A site made of exposed β-strands and a proline-rich loop poses a problem of fit: a binder has to cover nonpolar side chains of different shapes while accommodating the polar groups beside them. Here such a site, on a peptide ABC transporter substrate-binding protein from Cyanobacteriota, was paired with a nanobody. All structures were computed, so every effect on binding is a prediction and not a measurement.

Target sequence: MSHCFLESPHSSPVEENPSPATLPERERLQVLLIGSRDGVIETIHNLHRRGFAEVGAWSPLLPAPDLGEVMSILTRYRKREG

Starting nanobody: QVQLVESGGGLVQAGGSLRLSCAASGSIESMEYIGWYRQAPGKQRELVAAIVLQIMTMYADSVKGRFTLSRDNAKNTVYLQMNSLKPEDTAVYYCNVYDGALYWGQGTQVTVSS

A model of the two together, with the target as the first chain:
Amino acid sequence: MSHCFLESPHSSPVEENPSPATLPERERLQVLLIGSRDGVIETIHNLHRRGFAEVGAWSPLLPAPDLGEVMSILTRYRKREG
Amino acid sequence: QVQLVESGGGLVQAGGSLRLSCAASGSIESMEYIGWYRQAPGKQRELVAAIVLQIMTMYADSVKGRFTLSRDNAKNTVYLQMNSLKPEDTAVYYCNVYDGALYWGQGTQVTVSS
């Protein structure tokens, strides 16, 4: 994680180990997609084409609060910047 | 693997109350979706209530105001408090979670007599 401080564009492998009991090195990022069935499916495929996530990484379609809508959940882990 | 065990079903008179429990074999704090579904004889399984991403609680219109979803993270248990029960609430109630995969409990029967 060579970019924990800011700024040197090409350097510093310092990783900053923050304080010992602070943030984990990876954080969970969650994306909730809600809409019509066709809209959710189309968006998942569009995101795949843009390299965001595999189609299979999304949850099965789940009922949403509004009638006729569905939702899907993507959970990712990302490395904290540093 | 997550195992789910429902309990608290039974026979109750119309207007009565029951509390269903769903005990999970692992931590529920990180689960993306925790919900209750029900299935009456001859009908499709339908959503009753769910907690989504730990931040949104939703209810089917037919149960709003009568049912309350809650959880106890220390006991890894989700509850469905069902008040003002009606005969049309009669069904097998299933607990369901999504945590990278879908997991279902075996169901608990709720029967509401007139």
């Amino acid at each position: 994680m060579s970019h924990c401080f800011l700024e040197s564009p090409h350097s510093s492998p310092v990783e900053e180990n923050p304080s010992p009991a602070t943030l984990p090195e990876r954080e969970r990022l969650q994306v909730l997609l809600i809409g019509s069935r066709d809209g959710v499916i189309e968006t998942i495929h569009n995101l795949h084409r843009r390299g965001f996530a595999e189609v299979g990484a999304w949850s099965p379609l789940l009922p949403a609060p509004d009638l006729g809508e569905v939702m899907s959940i993507l959970t990712r882990y990302r490395k904290r910047e540093g | 693997q997550v195992q789910l065990v429902e309990s608290g079903g039974g026979l109750v008179q119309a207007g009565g109350s029951l509390r269903l429990s769903c005990a999970a074999s692992g931590s529920i704090e990180s689960m993306e979706y925790i919900g209750w579904y029900r299935q009456a004889p001859g009908k499709q399984r339908e959503l009753v209530a769910a907690i989504v991403l730990q931040i949104m609680t939703m209810y089917a219109d037919s149960v709003k105001g009568r049912f309350t979803l809650s959880r106890d993270n220390a006991k890894n248990t989700v509850y469905l408090q069902m008040n003002s029960l009606k005969p049309e609430d009669t069904a097998v109630y299933y607990c369901n979670v999504y945590d990278g995969a879908l997991y279902w409990g075996q169901g608990t029967q709720v029967t509401v007599s007139s």

Residues were numbered sequentially along each chain, without an antibody numbering scheme. In the nanobody's CDR1, Glu32 lay against target Ile73 and hydrogen-bonded to Thr75, while Tyr33 met target Leu62 and Met71. In CDR2, Val52 touched target Leu32 and Met71, Leu53 touched Gln30 and Ile73, Met56 touched Leu32, and Met58 touched Pro65 and Met71. Framework residues Tyr37 and Leu47 rested on target Pro63. From CDR3, Tyr98 covered target Ser59 and shared Pro60 with the binder's Leu102.

The first variant combined p.Tyr59Glu with p.Tyr98Leu and was predicted to strengthen binding. Leu98 kept the contact with target Ser59 but exchanged Pro60 for Ile73, a natural partner for an aliphatic side chain. Binder position 59, in CDR2, had no persistent contact before or after. Neither replacement was tested alone, and both were carried forward in the new running best.

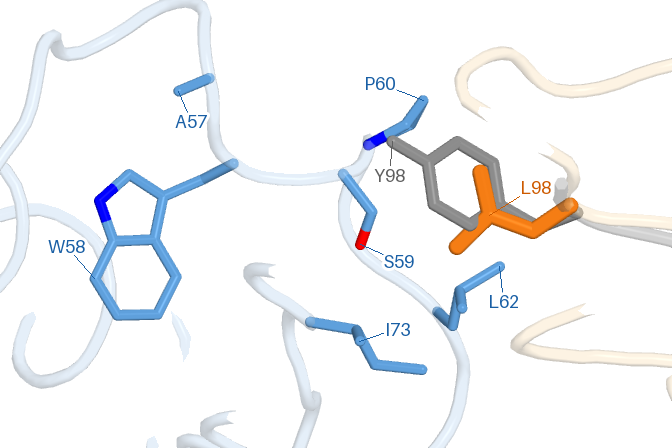
The p.Tyr98Leu site near target Ser59, Pro60 and Ile73, with the old side chain gray, the new one orange and target residues blue. In every panel, a dashed line is a polar contact in that particular model; the description keeps to bonds found in a majority of the models.

Adding p.Val52Met and p.Leu98Ile gave a large predicted loss. Met52 kept target Leu32 but traded Met71 for Ile73, while Ile98 only grazed Ser59, Leu62 and Ile73. The nanobody shifted, gaining backbone hydrogen bonds to target Arg28 and Gln30 but losing packing that included its Leu47 on Pro63. One or both new shapes may have fitted poorly, and neither was kept.

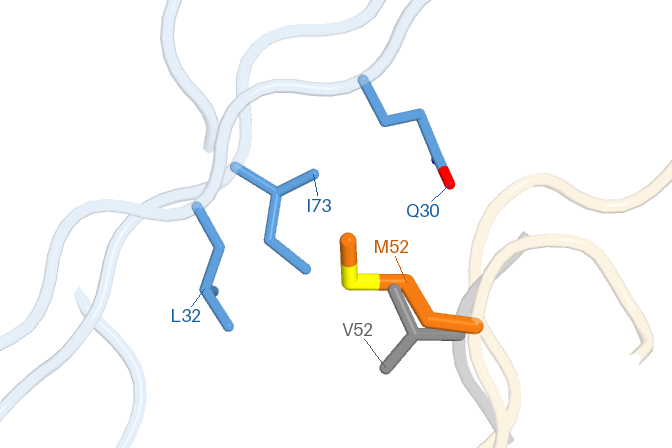
The p.Val52Met site with target Gln30, Leu32 and Ile73, the old binder superimposed on the new pose.

With p.Thr57Ile, predicted binding was essentially unchanged. Neither side chain at this CDR2 position held a contact with the target, which probably explained the indifference. Thr57 stayed.

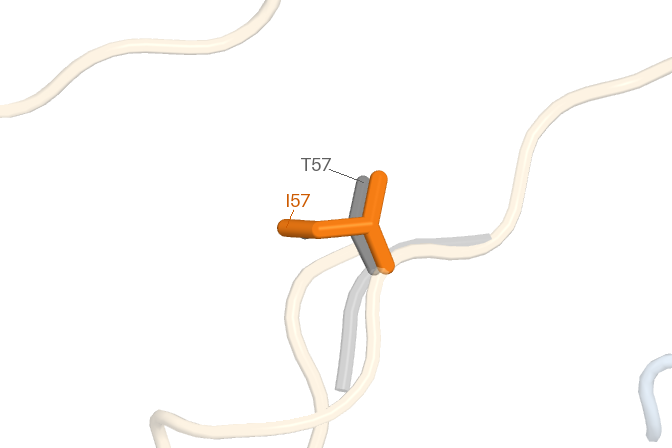
The p.Thr57Ile site, with no target residue near enough to draw.

The replacement p.Leu53Ile was predicted to weaken binding and was set aside. Both isomers lay against target Gln30 and Ile73, so the contacts did not account for the difference.

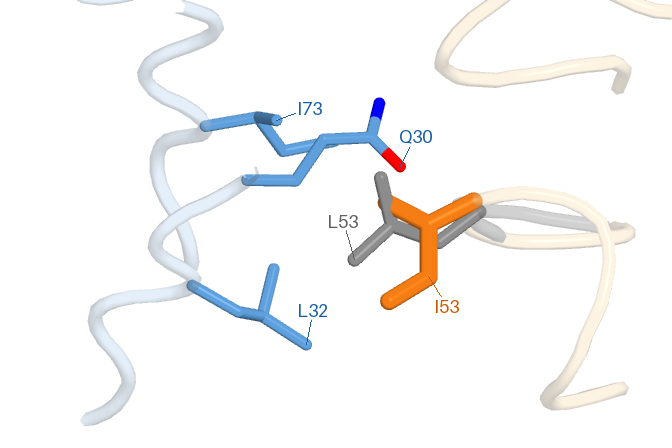
The p.Leu53Ile site beside target Gln30, Leu32 and Ile73.

Pairing p.Ser30Asn with p.Tyr33Thr in CDR1 greatly reduced predicted binding. Asn30 hydrogen-bonded to target Arg28, which serine had only brushed. Thr33, however, made just glancing contact with target Leu62 and Ile73, where the tyrosine had covered Leu62 and Met71, and the pose moved. Losing the ring plausibly outweighed the new bond, and the pair was dropped.

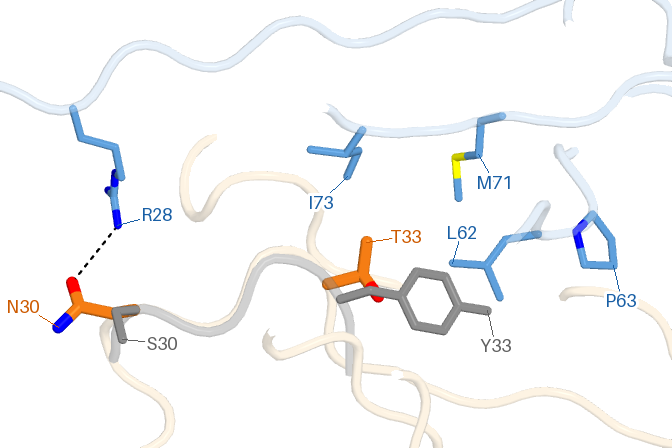
The p.Tyr33Thr and p.Ser30Asn sites with target Arg28, Leu62, Met71 and Ile73.

A predicted loss followed p.Leu53Val. Valine retained target Gln30 and Ile73 and added Leu32, but in a shifted pose. The shorter side chain may have reached the strands only by moving the rest of the interface. Leu53 remained.

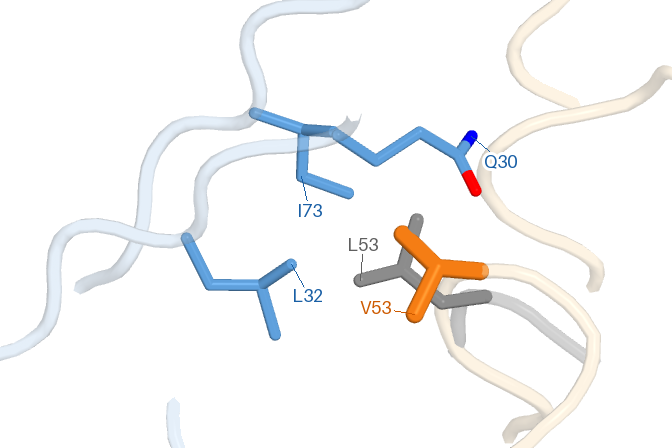
The p.Leu53Val site facing target Gln30, Leu32 and Ile73.

Predicted binding was reduced by p.Met58Tyr. Methionine in the running best spanned target Ala64, Pro65 and Met71, whereas tyrosine held only Pro65. A flexible chain probably followed this junction of loop and strand better than a rigid ring, and Met58 was retained.

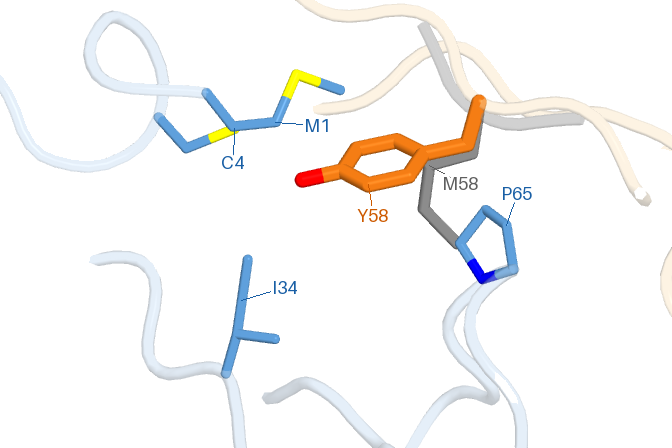
The p.Met58Tyr site with target Cys4, Ile34 and Pro65, the old binder superimposed on the new pose.

The variant carrying p.Leu53Tyr and p.Met58Phe was predicted to weaken binding sharply. Tyr53 left target Gln30 and Ile73 for Arg28. Phe58 kept target Pro65 but gave up Ala64 and Met71 for Cys4, Leu32 and Ile34. As the pose changed, binder Leu47 lost Pro63 and Val52 lost Met71, although CDR1 gained backbone hydrogen bonds. The rings seemed to find new partners at the expense of existing packing, and neither was adopted.

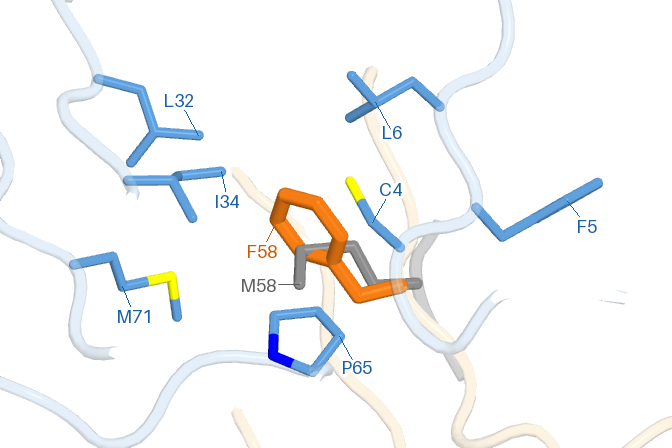
The p.Met58Phe site with target Cys4, Leu32, Ile34 and Pro65, the old binder superimposed on the new pose.

The replacement p.Tyr33Trp produced a predicted gain. Tryptophan preserved the contacts with target Leu62 and Met71 and extended to Pro63. Its larger ring system probably covered more of this nonpolar patch, a reading consistent with the loss in the variant bearing the small Thr33. Trp33 entered the running best.

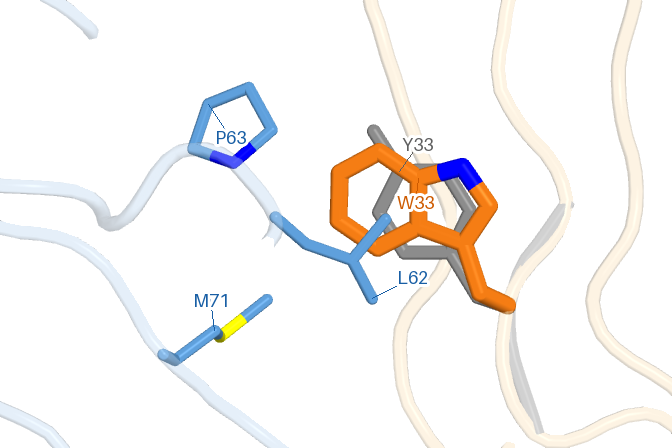
The p.Tyr33Trp site with target Leu62, Pro63 and Met71, the old binder superimposed on the new pose.

On this background, p.Leu53Ile with p.Thr57Ile left predicted binding about the same. Leu53 now touched target Gln30, Leu32 and Ile73, and isoleucine did likewise. Position 57 still had no lasting contact, and binder Trp33 lost Met71. The earlier cost of Ile53 did not show, suggesting that it depended on context. The running best stood.

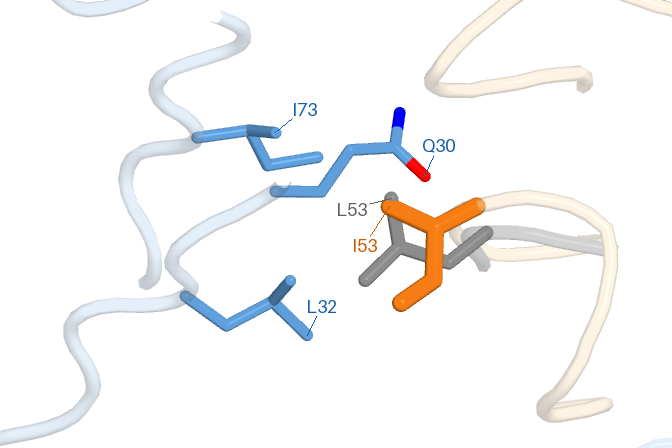
The p.Leu53Ile site among target Gln30, Leu32 and Ile73.

Combining p.Leu53Trp with p.Glu59Leu brought a large predicted loss, and the pair was discarded. The complex could not be modeled reliably, so no new contacts could be assigned. Leu53 had sat against target Gln30, Leu32 and Ile73, while Glu59 had lacked a steady partner. Crowding by the indole was therefore a reasonable but untested explanation.

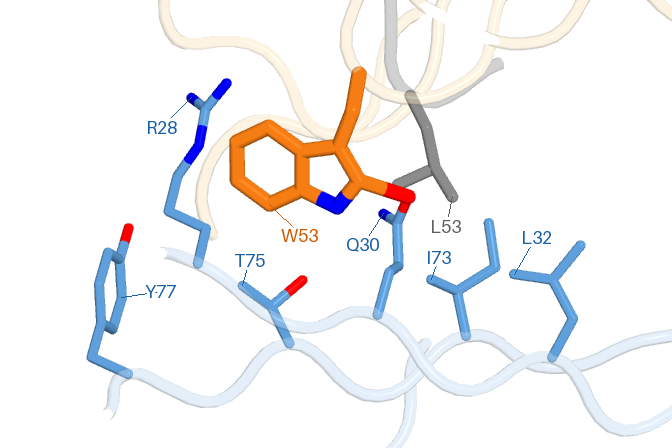
The p.Leu53Trp site with target Arg28, Gln30, Leu32 and Ile73.

Predicted binding was effectively unchanged by p.Ser30Asp together with p.Leu53Ile. Asp30 turned a faint contact with target Arg28 into a salt bridge, Ile53 kept the partners of leucine, and binder Trp33 again lost Met71. The variant was not carried forward.

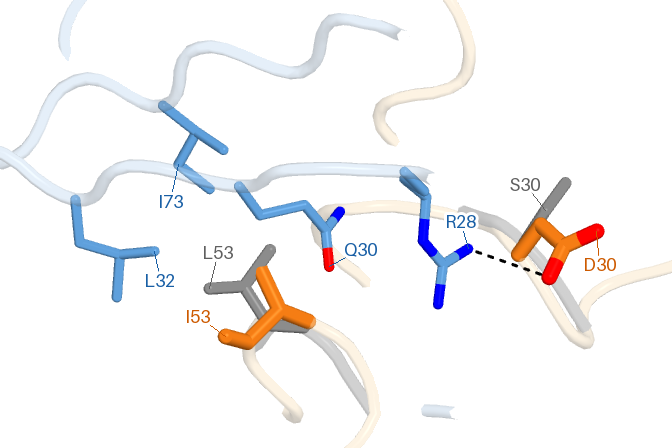
The p.Leu53Ile and p.Ser30Asp sites with target Arg28, Gln30, Leu32 and Ile73.

With p.Glu32Pro and p.Leu53Ile, predicted binding was improved. Pro32 stayed against target Ile73 but gave up the hydrogen bond to Thr75, and Ile53 kept target Gln30 and Leu32 while releasing Ile73. Binder Trp33 lost Met71, but Gln54 gained hydrogen bonds to target Arg28 and Gln30. Proline restricts the backbone and may have settled CDR1 in a useful shape. Because Ile53 had brought no gain in earlier variants, the benefit probably involved proline, alone or through the pairing. Both joined the running best.

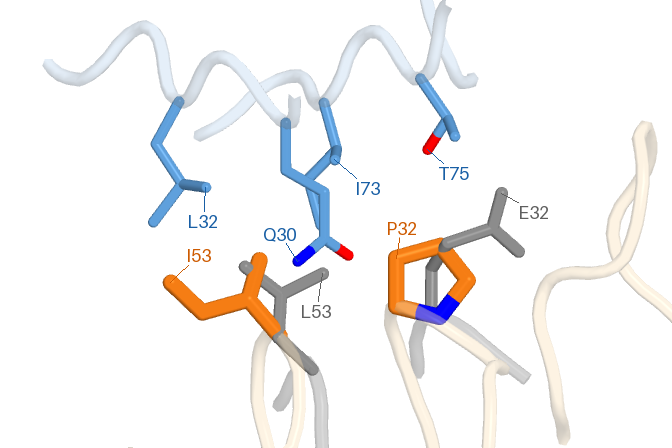
The p.Leu53Ile and p.Glu32Pro sites with target Gln30, Leu32, Ile73 and Thr75.

Tested by itself, p.Ser30Asp made no appreciable difference to predicted binding. Serine had skimmed target Arg28 and Gln30, whereas aspartate formed a salt bridge with Arg28. Charged groups must shed water to pair, and that cost may have canceled the attraction. Ser30 was kept.

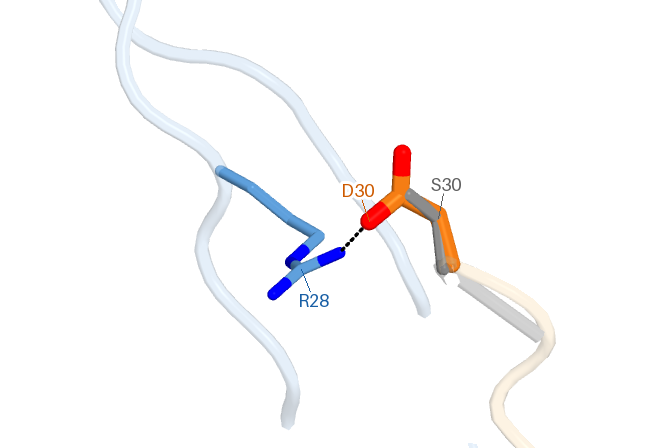
The p.Ser30Asp site beside target Arg28.

Together, p.Ile53Val and p.Met56Gln were predicted to weaken binding. Val53 still met target Gln30 and Leu32, but polar Gln56 lost the contact that methionine had made with Cys4. Both replacements removed nonpolar surface, so either could have contributed, and neither was retained.

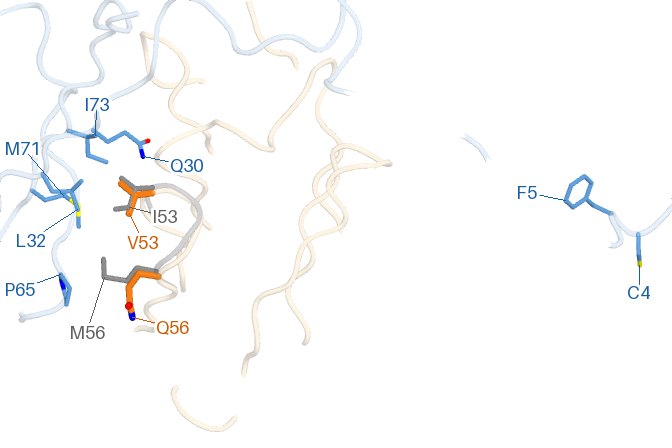
The p.Ile53Val and p.Met56Gln sites with target Cys4, Gln30 and Leu32.

The combination of p.Ser30Asn and p.Leu102Trp greatly reduced predicted binding. Asn30 replaced the light touch of serine with a hydrogen bond to target Arg28, while Trp102 kept Leu62 but lost Pro60. Although binder Met58 regained Met71, Leu98 came away from Ser59 and Ile73, and Gln54 lost its bond to Gln30. The bulky indole may have disturbed CDR3 packing, though its effect was not isolated. The running best was left in place.

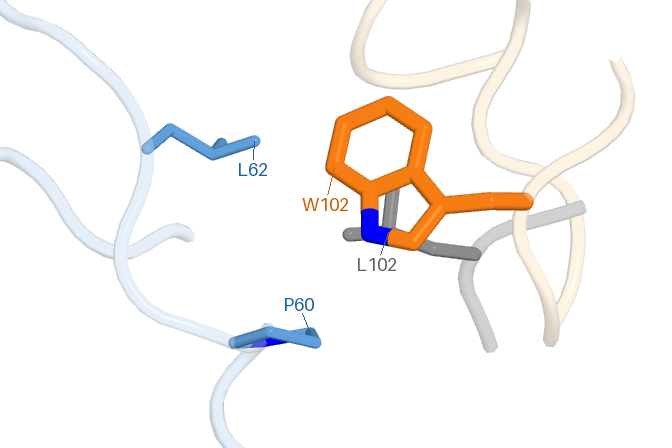
The p.Leu102Trp site near target Pro60 and Leu62.

The best design overall carried p.Glu32Pro, p.Tyr33Trp, p.Leu53Ile, p.Tyr59Glu and p.Tyr98Leu. Its predicted binding was greatly improved over the start, and its interface was modeled with confidence. In this model binder Glu59 lay against target His3 and made backbone-mediated hydrogen bonds with Ser2 and His3, while framework Asp61 and Lys64 met target Met1 and His3, respectively.

Final nanobody: QVQLVESGGGLVQAGGSLRLSCAASGSIESMPWIGWYRQAPGKQRELVAAIVIQIMTMEADSVKGRFTLSRDNAKNTVYLQMNSLKPEDTAVYYCNVLDGALYWGQGTQVTVSS

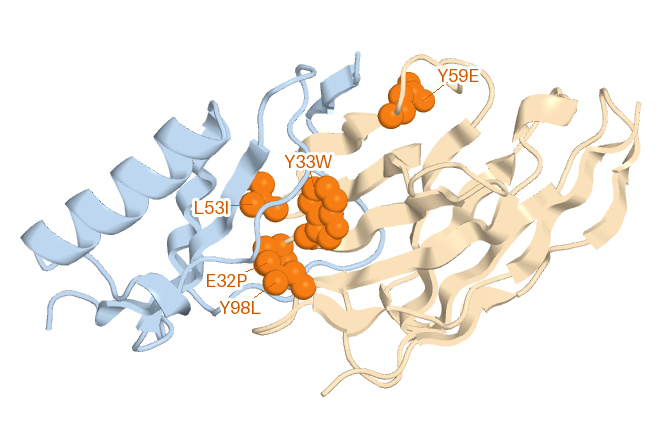
The whole final complex, with the target pale blue, the binder pale orange and side chains that differ from the start as orange spheres.

The predictions favored a closely fitted, mostly nonpolar binding face. Over the target loop from Ser59 to Pro65, that meant a large aromatic at binder position 33, leucines at 98 and 102, a flexible methionine at 58, and framework Tyr37 and Leu47 against Pro63. Over the strands, it meant Pro32 paired with a medium aliphatic side chain, Ile53, supported by Val52 and Met56, with Gln54 supplying hydrogen bonds to target Arg28 and Gln30. A salt bridge from binder position 30 and isoleucine at 57 offered no evident predicted gain. The variants to avoid had valine at 53 or rings at 53, 58 or 102, or carried Thr33, Gln56 or the Met52 and Ile98 pair, although most of these replacements were seen only in combination.